# Antibody Fv variants against an Actinomycetota replicative DNA helicase

Target, the helicase or possibly one domain of it: MSIAEFPSNSSRGKNNSAEFERTPPQDVIAEQSVLGGMLFIKDAISDVVEILRERDFYRPAHELIYEAIVDLYGRGEPADPVTVAAELTKRGDLVRAGGAPYLPHFNLIRSNRC

Starting Fv, heavy and light variable domains: VH: QVQLQESGPGLVAPSQSLSITCTVSGFSLTDFGVNWVRQPPGKGLEWLGMILSDGSTDYNSALKSRLSISKDNSKSQVFLKMNSLHTDDTARYYCARDSGRRPDYWGQGTTVTVSS VL: DIVLTQSPASLSASVGETVTITCRASGNILRRIAWYQQKQGKSPQLLVYYADRLEDGVPSRFSGSGSGTQYSLKINSLQPDDFGSYYCQHFFGDIPTFGGGTKLEIK

Predicted complex (target, then binder):
């Protein structure tokens, strides 16, 4: 898994940029890239959980998605957009996590990282 | 307001079966699961099992052969059945709403004494 | 099944003191741990989950910490209402389990 240096929302030394309201901030894109890695790249979850905590996510929706991914991982269950959406539904979190259509979107963001 | 209330038999003879009903309000059983937890007098908490919003169940592996959890979504009720009771099953029995395998809201509990 | 070992089993402290209760897991639970308070004669109440996140309405003098197999609940500046029993509970894997509990008594 390739993780760009994850920006924290605090006073991180990460630079290493009027965003239109509809344009995602850089920290949101970095978070989406990490979550995309977890959903779509083999063995990425085991690498990410060694680095990140739930509270390292700036967006509450991303925190909920991360929680669901790692909970599925702990049960030995696959974590993909379908299973994560189902998990979020069972805990009453799906809408707050951005809805089921939001999850496949991370694959497009991961693919656009070159 | 989320509420859960247990109703059980109080006194049960050994080798018989226990049935407890958990009645919930303030949330839907199609949205949240329910855990069952017991506490023997003066002792700690023991997770018994759960029923998820989709009706699937998980059970404490040591007790699985004796436990059955079911629900009726339209009545907002969850049912615990435990067979082949022993005196060691004497405890206060709780139901609690589930969120991600964490009991967040608990009922008051109902005491069940297993004695001849 | 993951086993949680909670210590101490009992603890005496005075109002205003700070106490720490620990919970050791038999395997890495990836911060999938919750803490509950049970006051005498009452039902348990969720205090902390995901190791360090406070449940809404819980006073900030309660805090959780830890990772891997070692976790702690800290209660700063004990209040009379804080005495009772405390339980850790993991939610890693299919079968959640509780620790043995810690009874916190007034000195």
């Amino acid at each position: 898994m390739s993780i760009a240096e994850f920006p924290s929302n605090s006073s991180r030394g990460k630079n290493n940029s009027a965003e239109f309201e509809r344009t995602p901030p850089q920290d949101v894109i970095a978070e989406q890239s990490v979550l995309g890695g977890m959903l779509f790249i083999k063995d990425a979850i085991s690498d990410v959980v060694e680095i990140l905590r739930e509270r390292d996510f700036y967006r509450p929706a991303h925190e909920l998605i991360y929680e669901a991914i790692v909970d599925l991982y702990g049960r030995g269950e696959p974590a993909d957009p379908v299973t994560v959406a189902a998990e979020l539904t069972k805990r009453g979190d799906l809408v707050r996590a951005g809805g089921a259509p939001y999850l496949p979107h991370f694959n497009l963001i991961r693919s656009n990282r070159c | 307001q989320v509420q859960l209330q247990e109703s059980g038999p109080g006194l049960v003879a050994p080798s018989q079966s226990l049935s407890i009903t958990c009645t919930v309000s303030g949330f839907s059983l199609t949205d949240f699961g329910v855990n069952w937890v017991r506490q023997p007098p003066g002792k700690g908490l023991e997770w018994l099992g759960m029923i998820l919003s989709d009706g699937s169940t998980d059970y404490n592996s040591a007790l699985k052969s004796r436990l059955s959890i079911s629900k009726d979504n339209s009545k907002s009720q969850v049912f615990l059945k435990m067979n082949s009771l022993h005196t060691d099953d004497t405890a206060r029995y709780y139901c609690a709403r589930d969120s991600g395998r964490r009991p967040d809201y608990w009922g008051q509990g109902t005491t069940v004494t297993v004695s001849s | 099944d993951i086993v949680l070992t909670q210590s101490p089993a009992s603890l005496s402290a005075s109002v205003g003191e700070t106490v720490t209760i620990t919970c050791r897991a038999s395997g890495n639970i990836l911060r999938r741990i919750a803490w509950y308070q049970q006051k005498q004669g009452k039902s348990p109440q969720l205090l902390v989950y995901y190791a360090d996140r406070l449940e809404d309405g819980v006073p900030s003098r309660f805090s959780g910490s830890g990772s891997g197999t070692q976790y702690s609940l800290k209660i700063n500046s004990l209040q009379p209402d804080d005495f009772g029993s405390y339980y850790c509970q993991h939610f890693f894997g299919d079968i959640p389990t509780f620790g043995g509990g810690t009874k916190l008594e007034i000195k």

The site was mostly helical and rich in charged residues. In the starting model, the light chain covered target Val49, Val70, Tyr73 and Gly74 and formed salt bridges with Glu54, Arg55, Glu63, Glu67 and Asp71. The heavy chain faced a basic area comprising target Arg75, Lys90 and Arg91.

All structures were computed, and changes in binding reflect how a structure prediction model rated each variant's interface rather than any measurement. Each variant was made from and compared with the best design so far, called the template. Residues are numbered sequentially along each chain, not by an antibody scheme.

## 1. Heavy S53A

Heavy S53A, in CDR-H2, outperformed the starting design in silico. Ser53 had only grazed target Lys90, whereas Ala53 formed a backbone-to-backbone hydrogen bond with it and packed against Arg91. Heavy Leu52 and Asp54 also made new contacts with Lys90, and light Tyr50 gained a hydrogen bond to target Glu67. Removing the hydroxyl probably let the loop settle closer to the target backbone. This variant became the template.

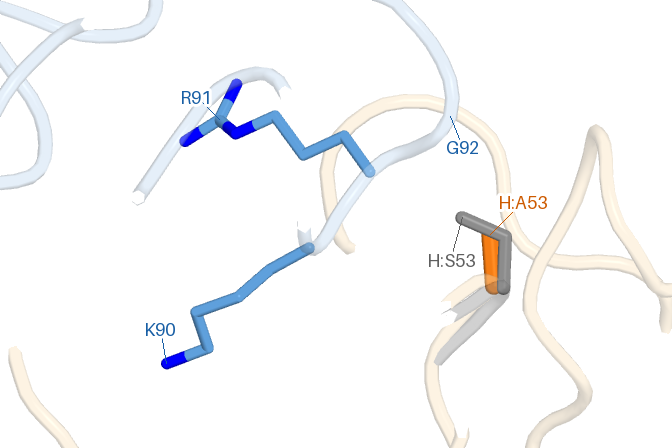
Heavy S53A near target Lys90, Arg91 and Gly92, with the old binder laid onto the new pose, the old side chain gray, the new one orange and target residues blue. Dashes in these pictures mark polar contacts in a single prediction; only those that persist from model to model count as bonds in the text.

## 2. Light F92L

The predicted effect of light F92L, in CDR-L3, was positive. Leu92 packed against target Gly74 just as Phe92 had, while light Leu30 recovered its original contact with target Val70. Glycine leaves a flat patch on a helix, and the smaller leucine may have covered it while giving neighboring residues more room. The substitution joined heavy S53A in the template.

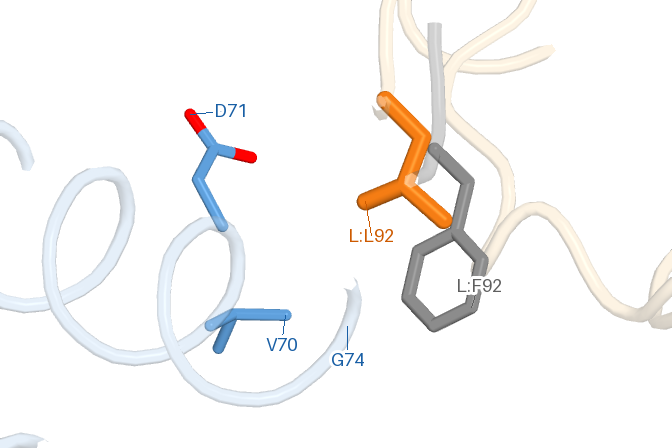
Light F92L beside target Val70, Asp71 and Gly74.

## 3. Heavy G100Q

Heavy G100Q, in CDR-H3, scored below the template. Gly100 had no stable target contact; Gln100 lay against target Arg91 and hydrogen-bonded to Asp93. However, the pose shifted and heavy Asp54 lost its packing on target Thr89. The added contacts may not have repaid the cost of fitting a side chain into the loop, and the substitution was dropped.

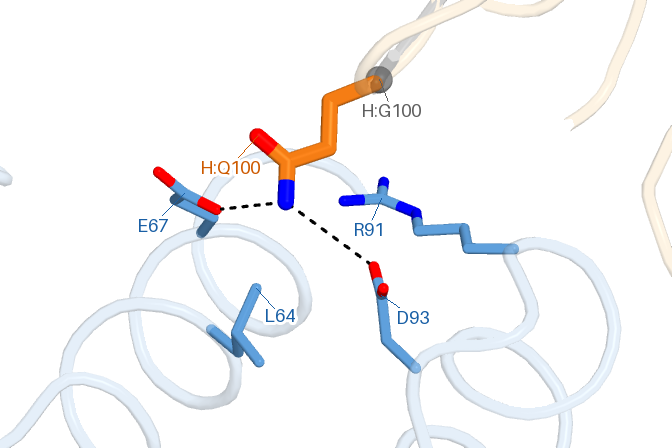
Heavy G100Q with target Leu64, Glu67, Arg91 and Asp93.

## 4. Heavy S99Y

Predicted affinity was lower with heavy S99Y, also in CDR-H3. Ser99 had made no lasting contact, and Tyr99 only brushed target Leu64 and Arg96 from a shifted pose. The ring seemingly added bulk without finding a surface to bury. Serine was retained.

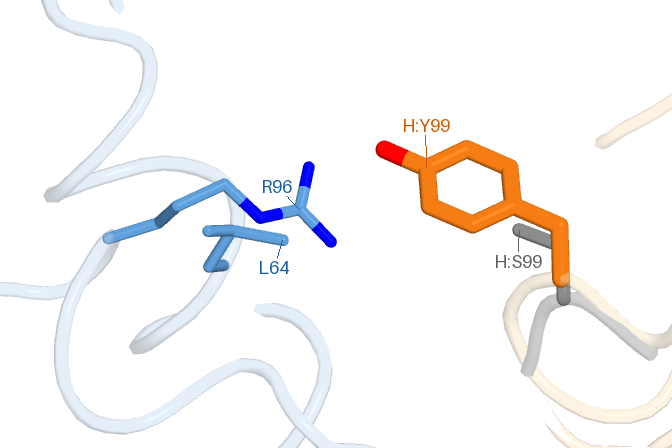
Heavy S99Y near target Leu64 and Arg96.

## 5. Light L30T

Light L30T, in CDR-L1, scored far below the template and was discarded. Leu30 had rested on target Val70 and Tyr73, but with threonine the model could not place the Fv reliably. A shorter, polar side chain was probably a poor cover for this hydrophobic patch.

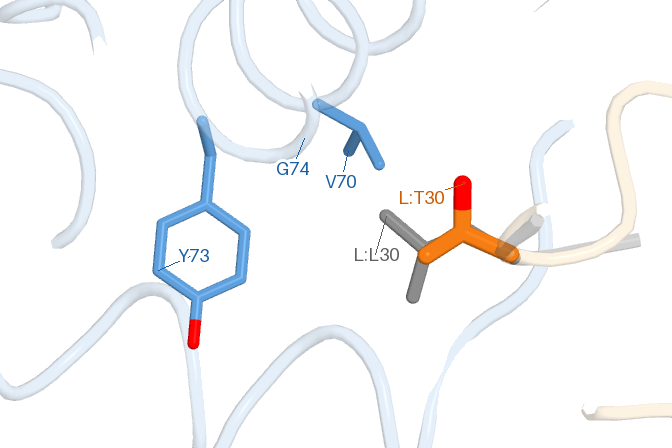
Light L30T with target Val70, Tyr73 and Gly74.

## 6. Light R32H

With light R32H, in CDR-L1, the Fv underperformed in silico. Arg32 had formed salt bridges with target Glu54 and Asp71, hydrogen-bonded to the Glu67 backbone and packed on Val70. His32 made only a hydrogen bond to Glu67. The pose moved, and light Arg53 took over the pairing with target Glu54, evidently without making up the loss. Histidine is shorter and mostly uncharged, so it probably could not span the acidic residues. Arginine stayed.

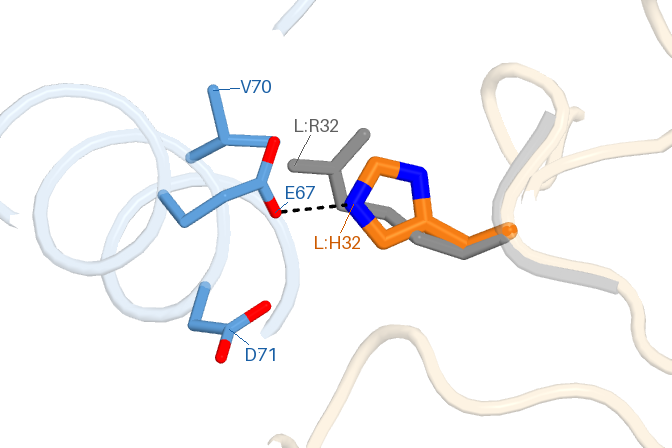
Light R32H near target Glu67, Val70 and Asp71, with the old binder laid onto the new pose.

## 7. Light R32S

Light R32S had a strongly negative predicted effect and was not kept. Of the arginine's network, only a faint touch on target Val70 remained. In the altered pose, heavy Arg101 and Arg102 paired with target Asp71 and Glu67, respectively, while light Tyr50 and Asp52 lost contacts. Together with the histidine result, this suggested that light position 32 needed both length and positive charge, which arginines elsewhere did not replace.

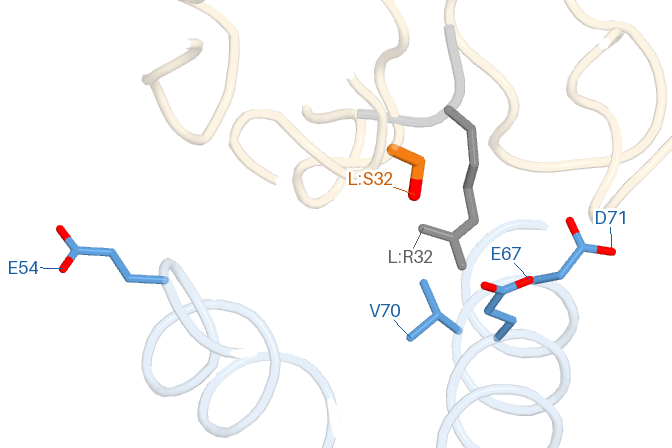
Light R32S with target Glu54, Glu67, Val70 and Asp71.

## 8. Heavy L52F

Heavy L52F, in CDR-H2, scored about level with the template. Phenylalanine packed against target Lys90 as leucine had, and either can plausibly rest on the hydrocarbon part of a lysine. The pose shifted and heavy Asp54 left target Thr89 at no evident cost. The template was unchanged.

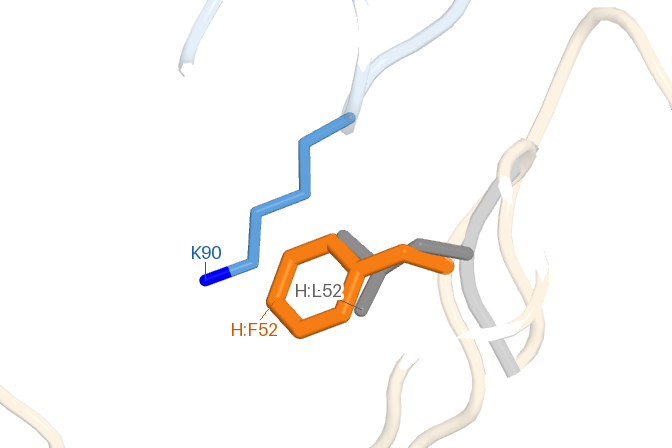
Heavy L52F against target Lys90.

## 9. Light G93S

Predicted affinity was essentially unchanged by light G93S, in CDR-L3. Although the pose moved, serine merely skimmed target Arg75, as glycine had. Its hydroxyl found no target partner, and the substitution was not carried forward.

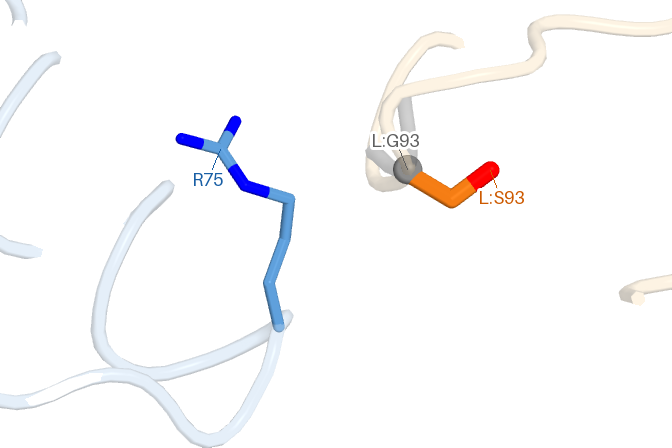
Light G93S near target Arg75.

## 10. Heavy A53W

Heavy A53W underperformed by a wide margin in silico. Ala53 had held its backbone against that of target Lys90 while touching Arg91; with tryptophan, no dependable binding geometry emerged. Such a close approach probably left no room for an indole ring. Alanine remained in the template.

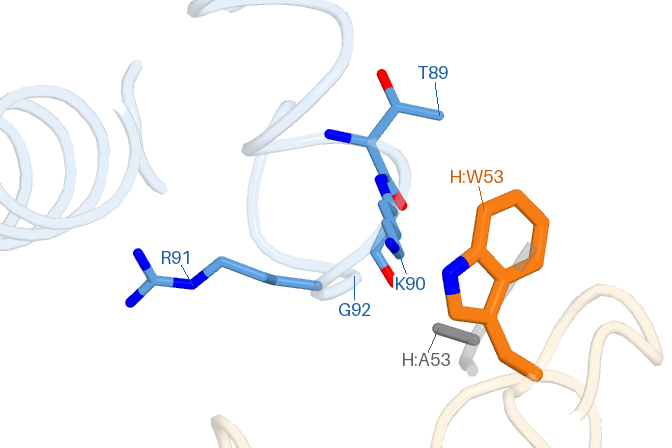
Heavy A53W with target Thr89, Lys90, Arg91 and Gly92.

## 11. Heavy G33T

The predicted effect of heavy G33T, in CDR-H1, was negative. Neither residue contacted the target steadily. Nevertheless, the pose changed: heavy Arg101 moved from target Arg75 and Lys90 toward Asp71 and Arg91, and heavy Asp54 came off Thr89. These contacts did not clearly explain the result, though a branched side chain may have disturbed the adjacent loops. Glycine was kept.

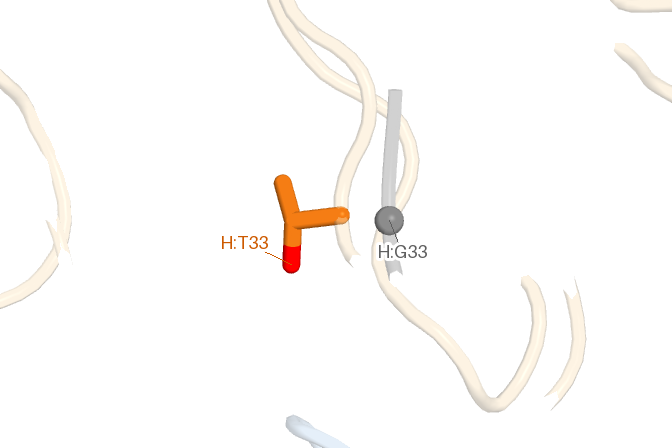
Heavy G33T, with no target residue close enough to be drawn.

## 12. Heavy A53D

Predicted affinity was much lower with heavy A53D, which was set aside. Alanine's close fit against target Lys90 and Arg91 gave way to an uncertain placement of the Fv. Although those residues are basic, this position approached the target backbone, where burying a carboxylate would likely be costly. The serine, tryptophan and aspartate results all fitted a preference for a small, nonpolar side chain.

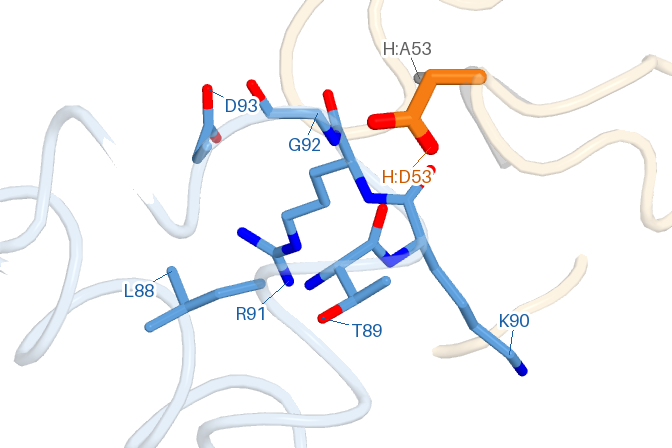
Heavy A53D laid onto the template's pose, beside target Leu88 through Asp93.

## 13. Light G93Q

Light G93Q neither outperformed nor underperformed the template in silico. The pose shifted, but even the longer glutamine made only glancing contact with target Arg75. Like the serine variant, it suggested a tolerant position at the edge of the interface. Gly93 stayed.

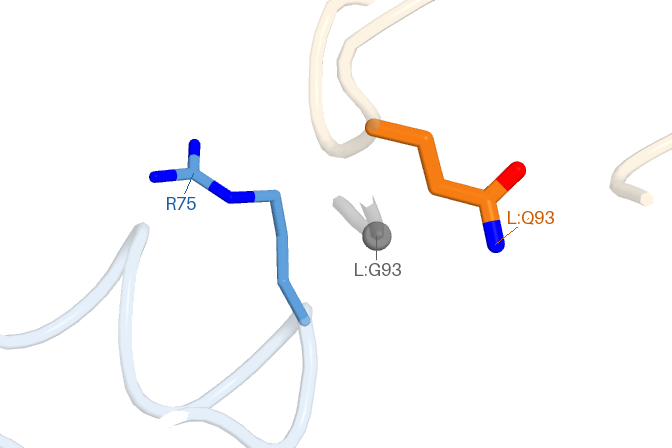
Light G93Q near target Arg75.

## 14. Light L30I

The predicted effect of light L30I was roughly neutral. Isoleucine kept leucine's packing on target Val70 and Tyr73 and, in a shifted pose, also reached Val49. Since isoleucine and threonine are both beta-branched, the earlier loss with threonine more likely came from polarity or smaller size than from branching. Leucine was retained.

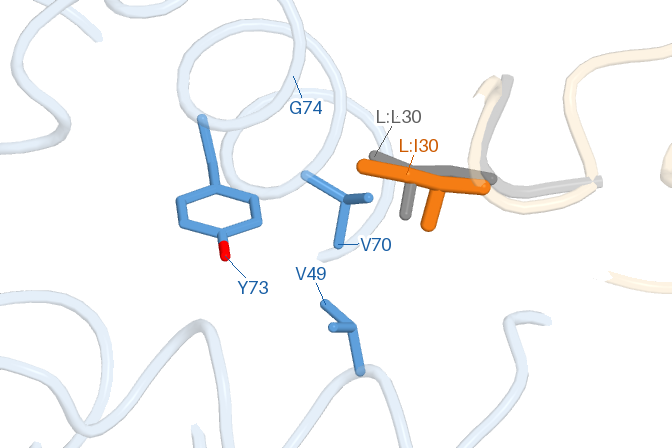
Light L30I against target Val49, Val70, Tyr73 and Gly74.

## 15. Heavy L52W

Heavy L52W scored about the same as the template and was not adopted. Tryptophan extended leucine's packing from target Lys90 to Arg91, while the pose moved and heavy Asp54 again lost Thr89. This position apparently had room for large rings but gained nothing overall from them.

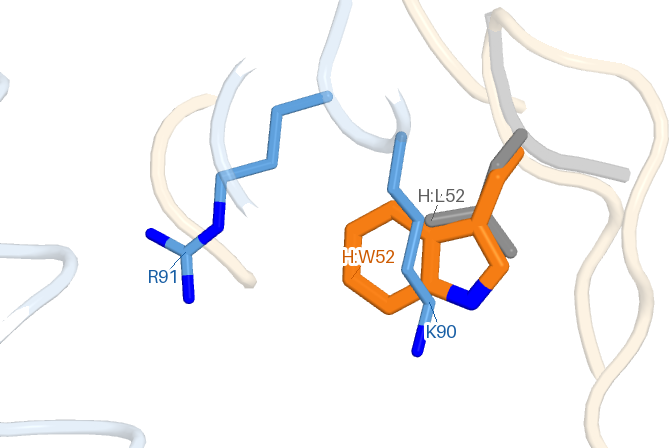
Heavy L52W against target Lys90 and Arg91.

## 16. Light R53Y

Light R53Y, in CDR-L2, scored above the template. The light-chain arginine had packed on target Arg55 and formed a salt bridge with Glu63. Tyrosine instead lay along target Arg53, Glu54 and Arg55, hydrogen-bonding to the backbone of the latter two. As the pose shifted, light Tyr49 gained a hydrogen bond to target Arg55 and light Tyr50 a backbone hydrogen bond with target Arg53, while light Asp52 lost its salt bridge to Arg55. A neutral ring probably suited this arginine-rich stretch better than another positive charge. The substitution was carried forward.

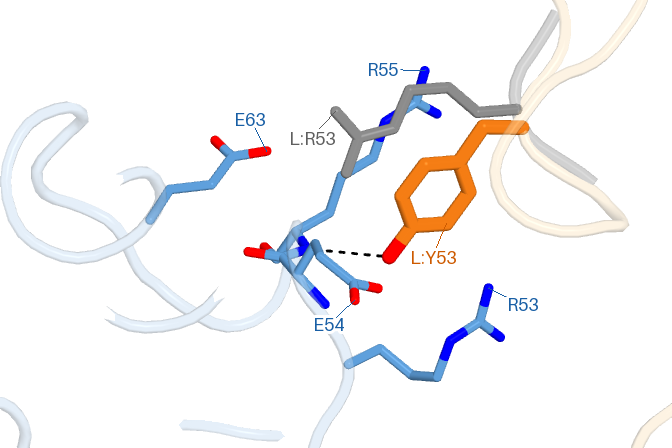
Light R53Y with target Arg53, Glu54, Arg55 and Glu63.

## Final design

The best design combined heavy S53A with light F92L/R53Y. It scored far above the starting Fv, and its interface was predicted with confidence.

Final sequence: VH: QVQLQESGPGLVAPSQSLSITCTVSGFSLTDFGVNWVRQPPGKGLEWLGMILADGSTDYNSALKSRLSISKDNSKSQVFLKMNSLHTDDTARYYCARDSGRRPDYWGQGTTVTVSS VL: DIVLTQSPASLSASVGETVTITCRASGNILRRIAWYQQKQGKSPQLLVYYADYLEDGVPSRFSGSGSGTQYSLKINSLQPDDFGSYYCQHFLGDIPTFGGGTKLEIK

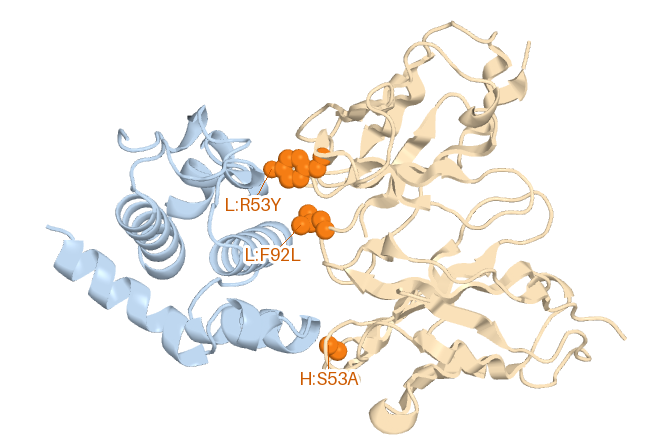
The final complex, with the target pale blue, the binder pale orange and side chains that differ from the start shown as orange spheres.

## What the predictions favor

On the light chain, the predictions favored arginine at position 32, bridging target Glu54 and Asp71, and a sizeable aliphatic residue at 30, leucine or isoleucine, against the patch around Tyr73. Leucine was preferred to phenylalanine at light 92, over target Gly74. Tyrosine was preferred to arginine at light 53, where it combined packing with hydrogen bonds to the target backbone.

On the heavy chain, they favored alanine at position 53, close against target Lys90 and Arg91. Heavy 52 accepted leucine or an aromatic ring, and light 93 was indifferent to the changes tried.

The modelled results argued against bulk or negative charge at heavy 53, a small polar residue at light 30, and loss of the long positive side chain at light 32. They also discouraged enlarging heavy Gly33, Ser99 or Gly100, even where the larger residue made new contacts.